Client: The site includes a phenylalanine on a target loop, close to a helical leucine. How does my nanobody engage it? The target is holo-ACP synthase from an unclassified Symploca, possibly just one domain.

Target: MPISRALPNQILIGYDIQSIKELQSKSALLSSPNFFSEYERNYCLKKKEPTASFAGILCVKEAFIKAISGISGIPYFTFSDFEVRHSYNGRPKVLLKGHISQWCEARAIDIDVSISHSGGFAAATVLLYIKGNVCEKGKLCEE

Starting nanobody: QVQLQESGGGLVQAGGSLRLSCAASGNISSFYFVGWYRQAPGKEREFVAAISRAGVLNYADSVKGRFTISRDNAKNTVYLQMNSLKPEDTAVYYCASDFGEYWGQGTQVTVSS

Modelled complex:
């Protein structure tokens, strides 16, 4: 019995916080296709406080960048390549586009996100699961 | 209207060093992302390095360990320190903010073997 060794699973985390008031002073970015997809803009503009929704989505993109910053070979991207959508239960999810989508798929990266708002700020956490090699026994490698 | 201006390009021998500067006419700490991109003749523009608003540094694999990006908010300037230069680093280097909402004019870097 030799035991195959593979890279362990990795968990990476990113976190960001954004002043909603500060984002209001940068209203041109809210219409920029490099920052927000048409889907994200339409979603945010329907909300009671659109800029707060934009701030939450922007926090996800910043948190994502922080989470991947230690991984090699990051391709060129814009913020609209990290499209934030909300599932049927209201939880945010990230739909990746462009080269960053292919880059993440090639690395078997799974993504989870959470957004919160309080006190004039938005915050987000991004968690990445990077799966290690699977041993021939159908399980992650054991030592 | 935001203006970005690069400087510090030139000709250098392989193994040498250069420091690029990107001066902004506006408040550079107001950008969500300031980065360096490069384009060699006949190739697509590629990401080199960036600094986020929160100070998170990102590098392309091809330059990690050799290049260092930094920001001086008091001088309203972002720097790219390039060490251990290789002929394949030869390109026009562009400063860009917020994923290309604003671009500099570019500065030529030529690394001779």
């Amino acid at each position: 019995m030799p035991i195959s060794r593979a890279l362990p699973n990795q968990i990476l985390i990113g976190y960001d916080i954004q002043s909603i008031k500060e984002l209001q002073s940068k209203s041109a970015l809210l219409s920029s296709p490099n920052f927000f997809s048409e889907y994200e803009r339409n979603y945010c503009l329907k909300k009671k406080e659109p800029t707060a929704s934009f701030a939450g989505i922007l926090c996800v993109k910043e948190a994502f960048i922080k989470a991947i910053s230690g991984i090699s070979g990051i391709p060129y991207f814009t913020f609209s390549d990290f499209e934030v959508r909300h599932s049927y239960n209201g939880r945010p999810k990230v739909l990746l586009k462009g080269h960053i989508s292919q880059w993440c798929e090639a690395r078997a990266i799974d993504i989870d996100v959470s957004i919160s708002h309080s006190g004039g700020f938005a915050a987000a956490t991004v968690l990445l699961y990077i799966k290690g090699n699977v041993c021939e026994k159908g399980k992650l490698c054991e030592e | 209207q935001v203006q970005l201006q690069e400087s510090g390009g030139g000709l250098v021998q392989a193994g040498g060093s250069l420091r690029l500067s990107c001066a902004a006419s506006g408040n550079i700490s107001s950008f969500y992302f300031v980065g360096w991109y490069r384009q060699a003749p006949g190739k697509e523009r590629e990401f080199v390095a960036a600094i986020s608003r929160a100070g998170v540094l990102n590098y392309a694999d091809s330059v990690k360990g050799r290049f260092t990006i930094s920001r001086d908010n008091a001088k309203n300037t972002v720097y790219l320190q390039m060490n251990s230069l290789k002929p394949e680093d030869t390109a026009v280097y562009y400063c860009a903010s917020d994923f290309g909402e604003y671009w500099g004019q570019g500065t030529q870097v030529t690394v001779s073997s």

Consultant: That is target Phe35, met by binder Tyr32, Asp98 and Phe99. Every structure and binding effect here is a computed prediction, not a measurement. Numbering runs sequentially along each chain, without an antibody scheme.

Client: What do F33Y and V34M do in CDR1?

Consultant: They give a predicted gain and become the working design. The ring at binder position 33 keeps target Phe77 and trades Ile65 for Tyr76. Binder Met34 makes no lasting contact, and Arg53 loses its salt bridge to target Glu22. Neither replacement can be credited separately.

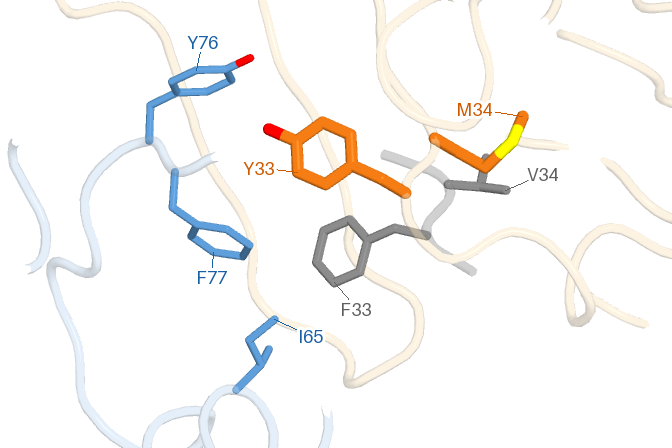
F33Y and V34M are shown near target Ile65, Tyr76 and Phe77, with old side chains gray, new ones orange and target residues blue. Each close-up shows one of several predicted models, with close polar atoms joined by dashes; the text goes by what most predictions agree on, which may be fewer bonds.

Client: And V56T in CDR2 with F99Y in CDR3?

Consultant: This variant scores far below the working design, with no reliable pose. Binder Val56 lies against target Ile65, Ser69, Ile74 and Phe77, and Phe99 against Asn34, Phe35, Thr78 and Phe79. Both replacements bring hydroxyls into largely nonpolar surroundings, a possible cost.

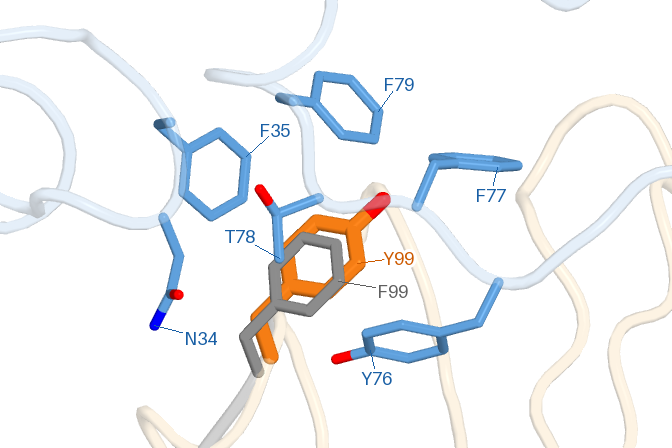
F99Y is overlaid on the earlier pose, near target Phe35, Thr78 and Phe79.

Client: What about Y32K with Y33F?

Consultant: The predicted loss is large, and the binder finds no dependable placement. Its Tyr32 hydrogen-bonds to target Gln18 and nestles among Leu29, Phe35, Leu58, Glu62 and Phe79. Lysine probably fills that space poorly, though Y33F may contribute.

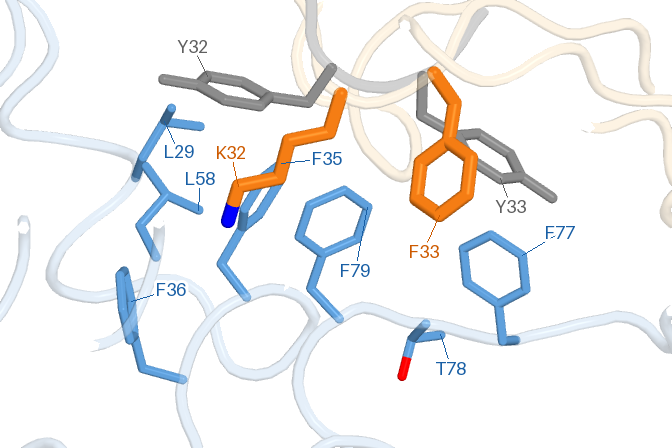
Y32K and Y33F are overlaid on the earlier pose, near target Leu29, Phe35 and Phe77.

Client: Suppose Y33F comes with F99L?

Consultant: The modelled interaction gets much weaker. The pose shifts: binder Leu99 touches only target Leu29, while Phe33 leaves Tyr76 and Phe77 for Leu29, Phe35 and Phe79. One ring seems to occupy ground the other vacates, without compensating.

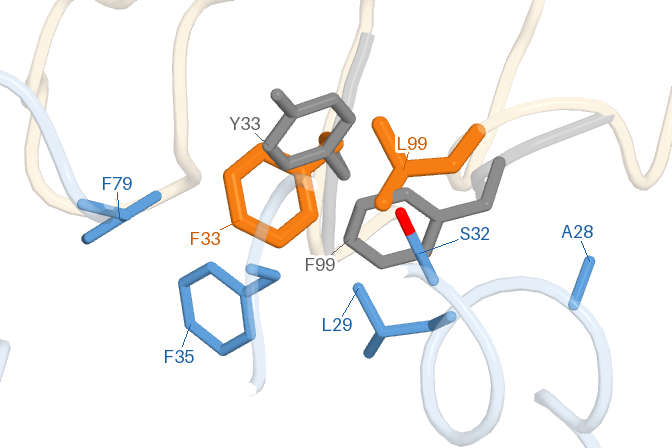
F99L and Y33F appear near target Leu29, Phe35 and Phe79, with the old binder overlaid on the new pose.

Client: And Y33F with D98Y?

Consultant: That is a large predicted loss, with no trustworthy pose. Binder Asp98 rests on target Phe35, where tyrosine may be too bulky. Removing the hydroxyl at binder position 33 could also matter.

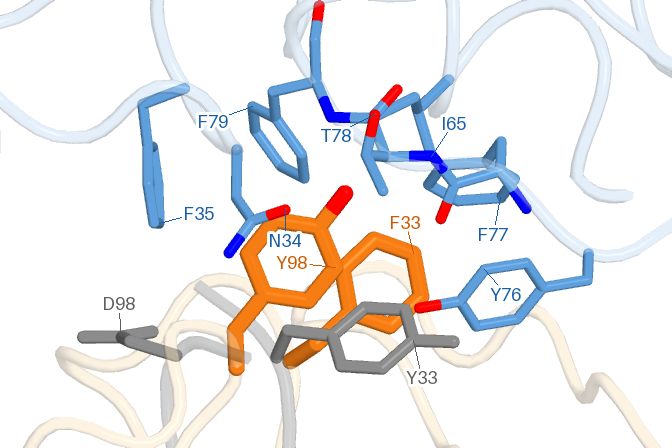
D98Y and Y33F are overlaid on the earlier pose, near target Phe35, Tyr76 and Phe77.

Client: How do Y33N and V56L fare?

Consultant: They score above the working design and are carried forward. Binder Asn33 only grazes target Tyr76, while Leu56 keeps the nonpolar contacts with Ile65, Ile74 and Phe77. New hydrogen bonds join binder Tyr37 to target Tyr76, and the binder's Phe99 backbone to target Asn34. These may offset the missing ring.

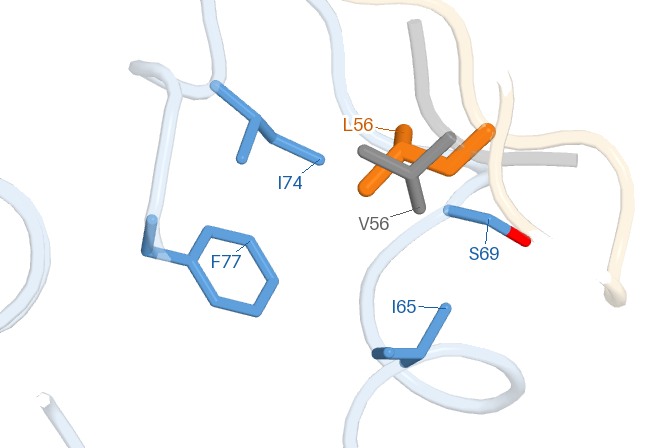
V56L is shown beside target Ile65, Ser69, Ile74 and Phe77.

Client: What happens with Y32I and S52G?

Consultant: Predicted binding gets far weaker, and no convincing pose emerges. Isoleucine lacks binder Tyr32's flat ring and its hydroxyl for target Gln18. Glycine removes binder Ser52's side chain from target Ile65 and may loosen CDR2.

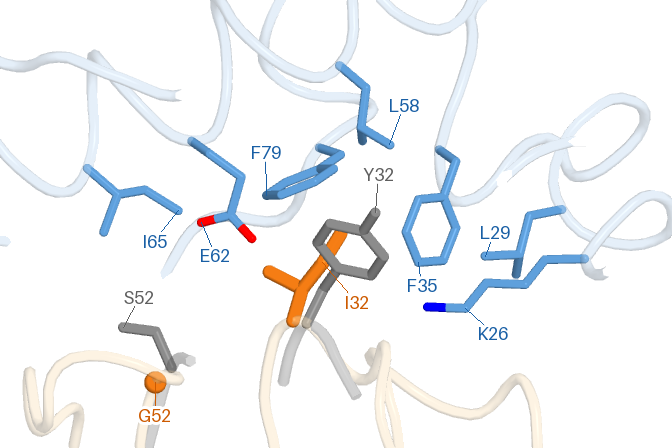
Y32I and S52G are overlaid on the earlier pose, near target Phe35, Leu58 and Ile65.

Client: And A54S with F99L?

Consultant: The pair scores far lower, leaving the pose uncertain. Binder Ala54 only brushes target Ile65 and Lys66, so I suspect the loss of Phe99's ring against target Phe35 and Phe79, although it is not isolated.

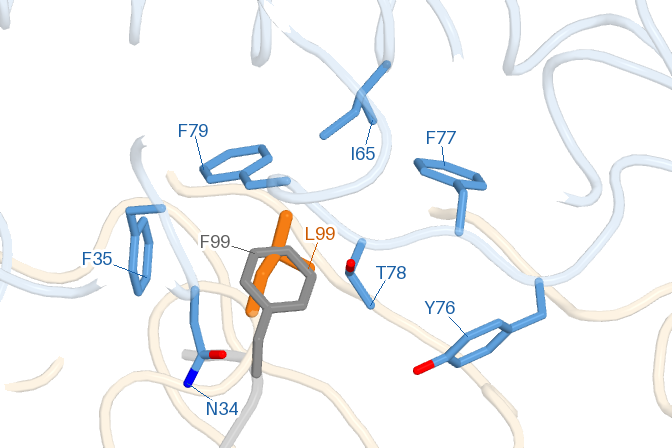
F99L is shown near target Phe35, Thr78 and Phe79.

Client: What of A54V with D98S?

Consultant: A large predicted loss follows, without a settled pose. Valine might crowd target Ile65 and Lys66, and serine offers target Phe35 less surface than aspartate, but such modest contacts do not really explain it.

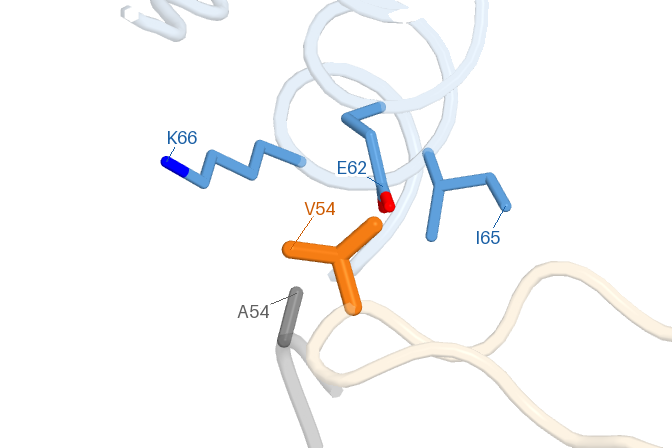
A54V is shown beside target Glu62, Ile65 and Lys66.

Client: How about Y32F and L56I?

Consultant: The modelled interaction is much weaker, with no credible placement. Phenylalanine cannot make binder Tyr32's hydrogen bond to target Gln18. Isoleucine branches nearer the backbone than leucine and may fit target Ile65, Ile74 and Phe77 differently.

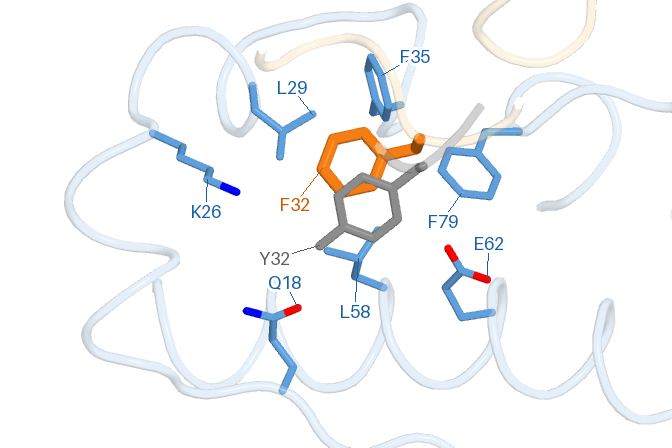
Y32F is shown among target Gln18, Leu29, Phe35 and Leu58.

Client: And N33Y with E101L?

Consultant: The modelled interaction gets stronger, so this becomes the working design. Binder Tyr33 meets target Phe77. In CDR3, Glu101's hydrogen bonds to target Ser32 and Asn34 give way to Leu101 lying against Ala28 and Leu29, a natural nonpolar match. Binder Leu56 also reaches target Ile68, and Phe99 reaches Phe77. Either replacement could be responsible.

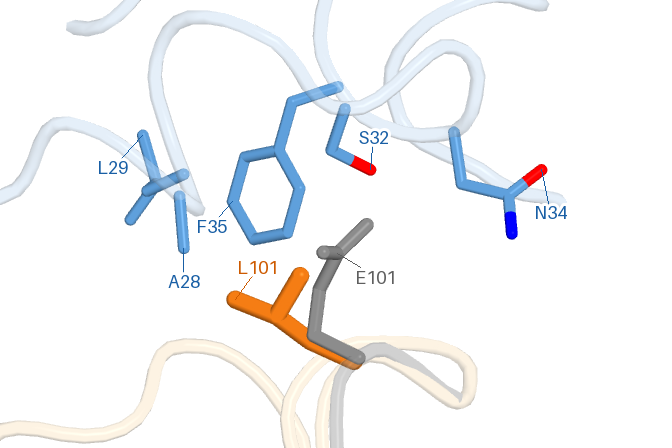
E101L is shown near target Ala28, Leu29, Ser32 and Asn34.

Client: What do S30G and F99I give?

Consultant: They give a large predicted loss and no reliable pose. Binder Ser30 hardly reaches target Lys26, whereas Phe99 contacts Phe35, Phe77 and Phe79. Isoleucine probably cannot span those rings, though glycine may also unsettle CDR1.

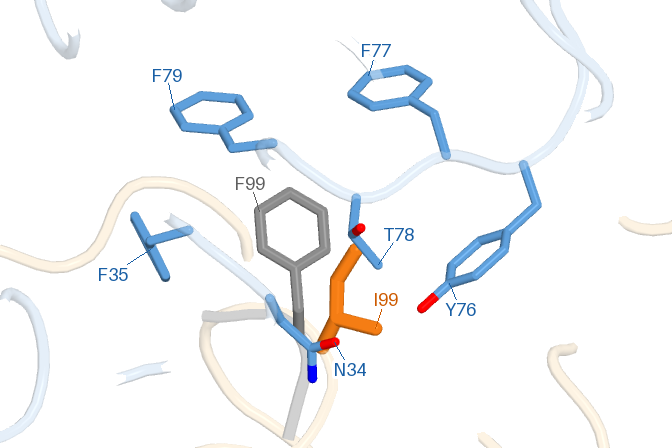
F99I is overlaid on the earlier pose, near target Phe35, Phe77 and Phe79.

Client: And N58D with Y102H?

Consultant: This variant scores far below the working design, its placement unresolved. Binder Asn58 hydrogen-bonds to the backbone of target Ile74 and touches Phe77. Aspartate adds charge there and cannot donate a hydrogen bond, which may hurt. Binder Tyr102 only skims target Ala28.

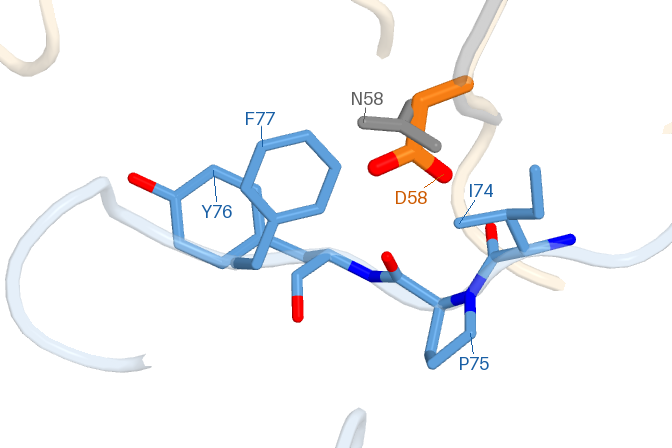
N58D is overlaid on the earlier pose, near target Ile74, Pro75, Tyr76 and Phe77.

Client: What about F99Y with L101M?

Consultant: The predicted loss is large. Binder Met101 keeps target Ala28 and Leu29, but Tyr99 gains Tyr76 while losing Phe77, Phe79 and the backbone hydrogen bond to Asn34. The added hydroxyl seems to push the ring out of position.

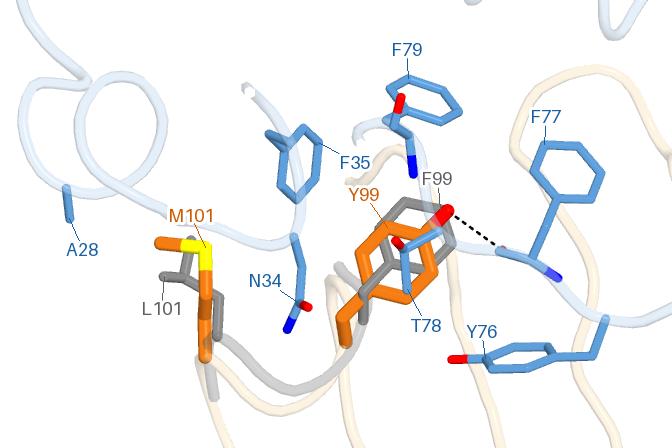
F99Y and L101M are shown near target Ala28, Phe35, Tyr76 and Phe79.

Client: And Y32F with N58S?

Consultant: Predicted binding gets weaker. Binder Phe32 keeps tyrosine's packing but loses the hydrogen bond to target Gln18. The shorter Ser58 loses both the bond to target Ile74 and the contact with Phe77. The polar links appear useful, though their shares cannot be separated.

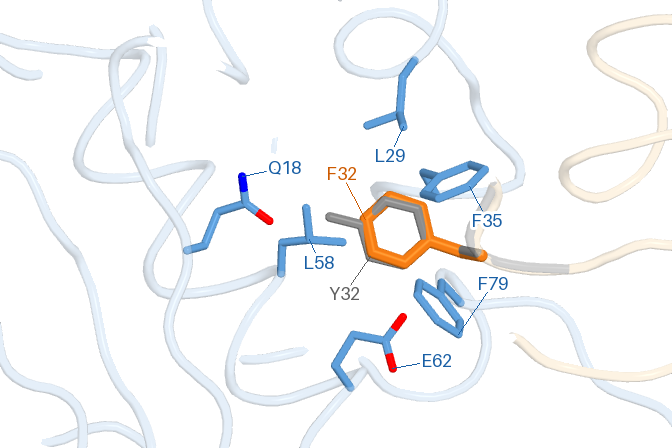
Y32F is shown with target Gln18, Leu29, Phe35, Leu58 and Phe79.

Client: How do Y32D and D98L compare?

Consultant: They score far lower, in a different pose. Binder Asp32 holds no stable contact, plausibly because its charge suits neither the nonpolar pocket nor target Glu62. Binder Leu98 touches target Leu29 and Phe35, and its backbone hydrogen-bonds to Ser27, Ala28 and Leu29, apparently without making up the difference.

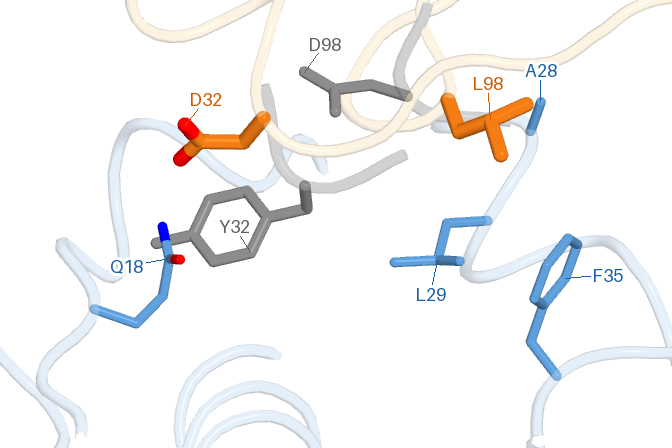
Y32D and D98L appear near target Gln18, Ala28, Leu29 and Phe35, with the old binder overlaid on the new pose.

Client: Which design is best overall?

Consultant: The one carrying F33Y, V34M, V56L and E101L relative to the start. It scores far above the starting nanobody, with a confidently predicted interface.

Final design: QVQLQESGGGLVQAGGSLRLSCAASGNISSFYYMGWYRQAPGKEREFVAAISRAGLLNYADSVKGRFTISRDNAKNTVYLQMNSLKPEDTAVYYCASDFGLYWGQGTQVTVSS

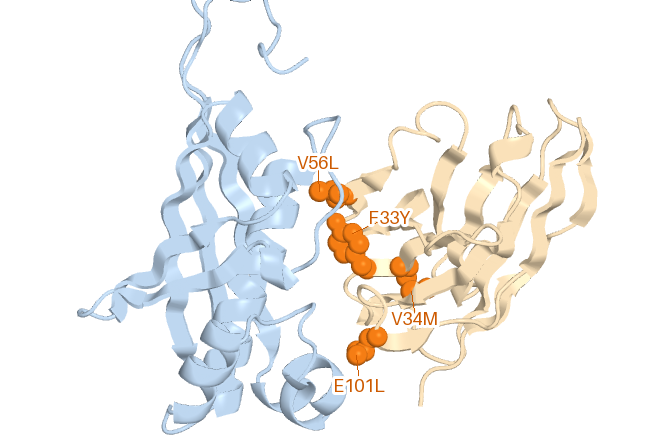
The final complex has the target pale blue, the binder pale orange and side chains differing from the start as orange spheres.

Client: So what does this target want?

Consultant: The predictions favor two aromatic anchors on the binder: Tyr32, bonded to target Gln18 amid Leu29, Phe35 and Leu58, and Phe99 against target Phe35, Phe77 and Phe79. Around them, they favor binder Leu56 on target Ile65, Ile68 and Ile74, Leu101 on target Ala28 and Leu29, and Asn58 bonded to the target backbone. Binder framework residues Tyr37 and Phe47 hold target Tyr76, and Arg53 pairs with target Glu62. Binder position 33 is more tolerant, since both tyrosine and asparagine appear in predicted gains.

They argue against charged or aliphatic residues at binder position 32, a hydroxyl or missing ring at 99, and disturbing Asn58 or Asp98. Because the replacements come in pairs, each preference remains an inference.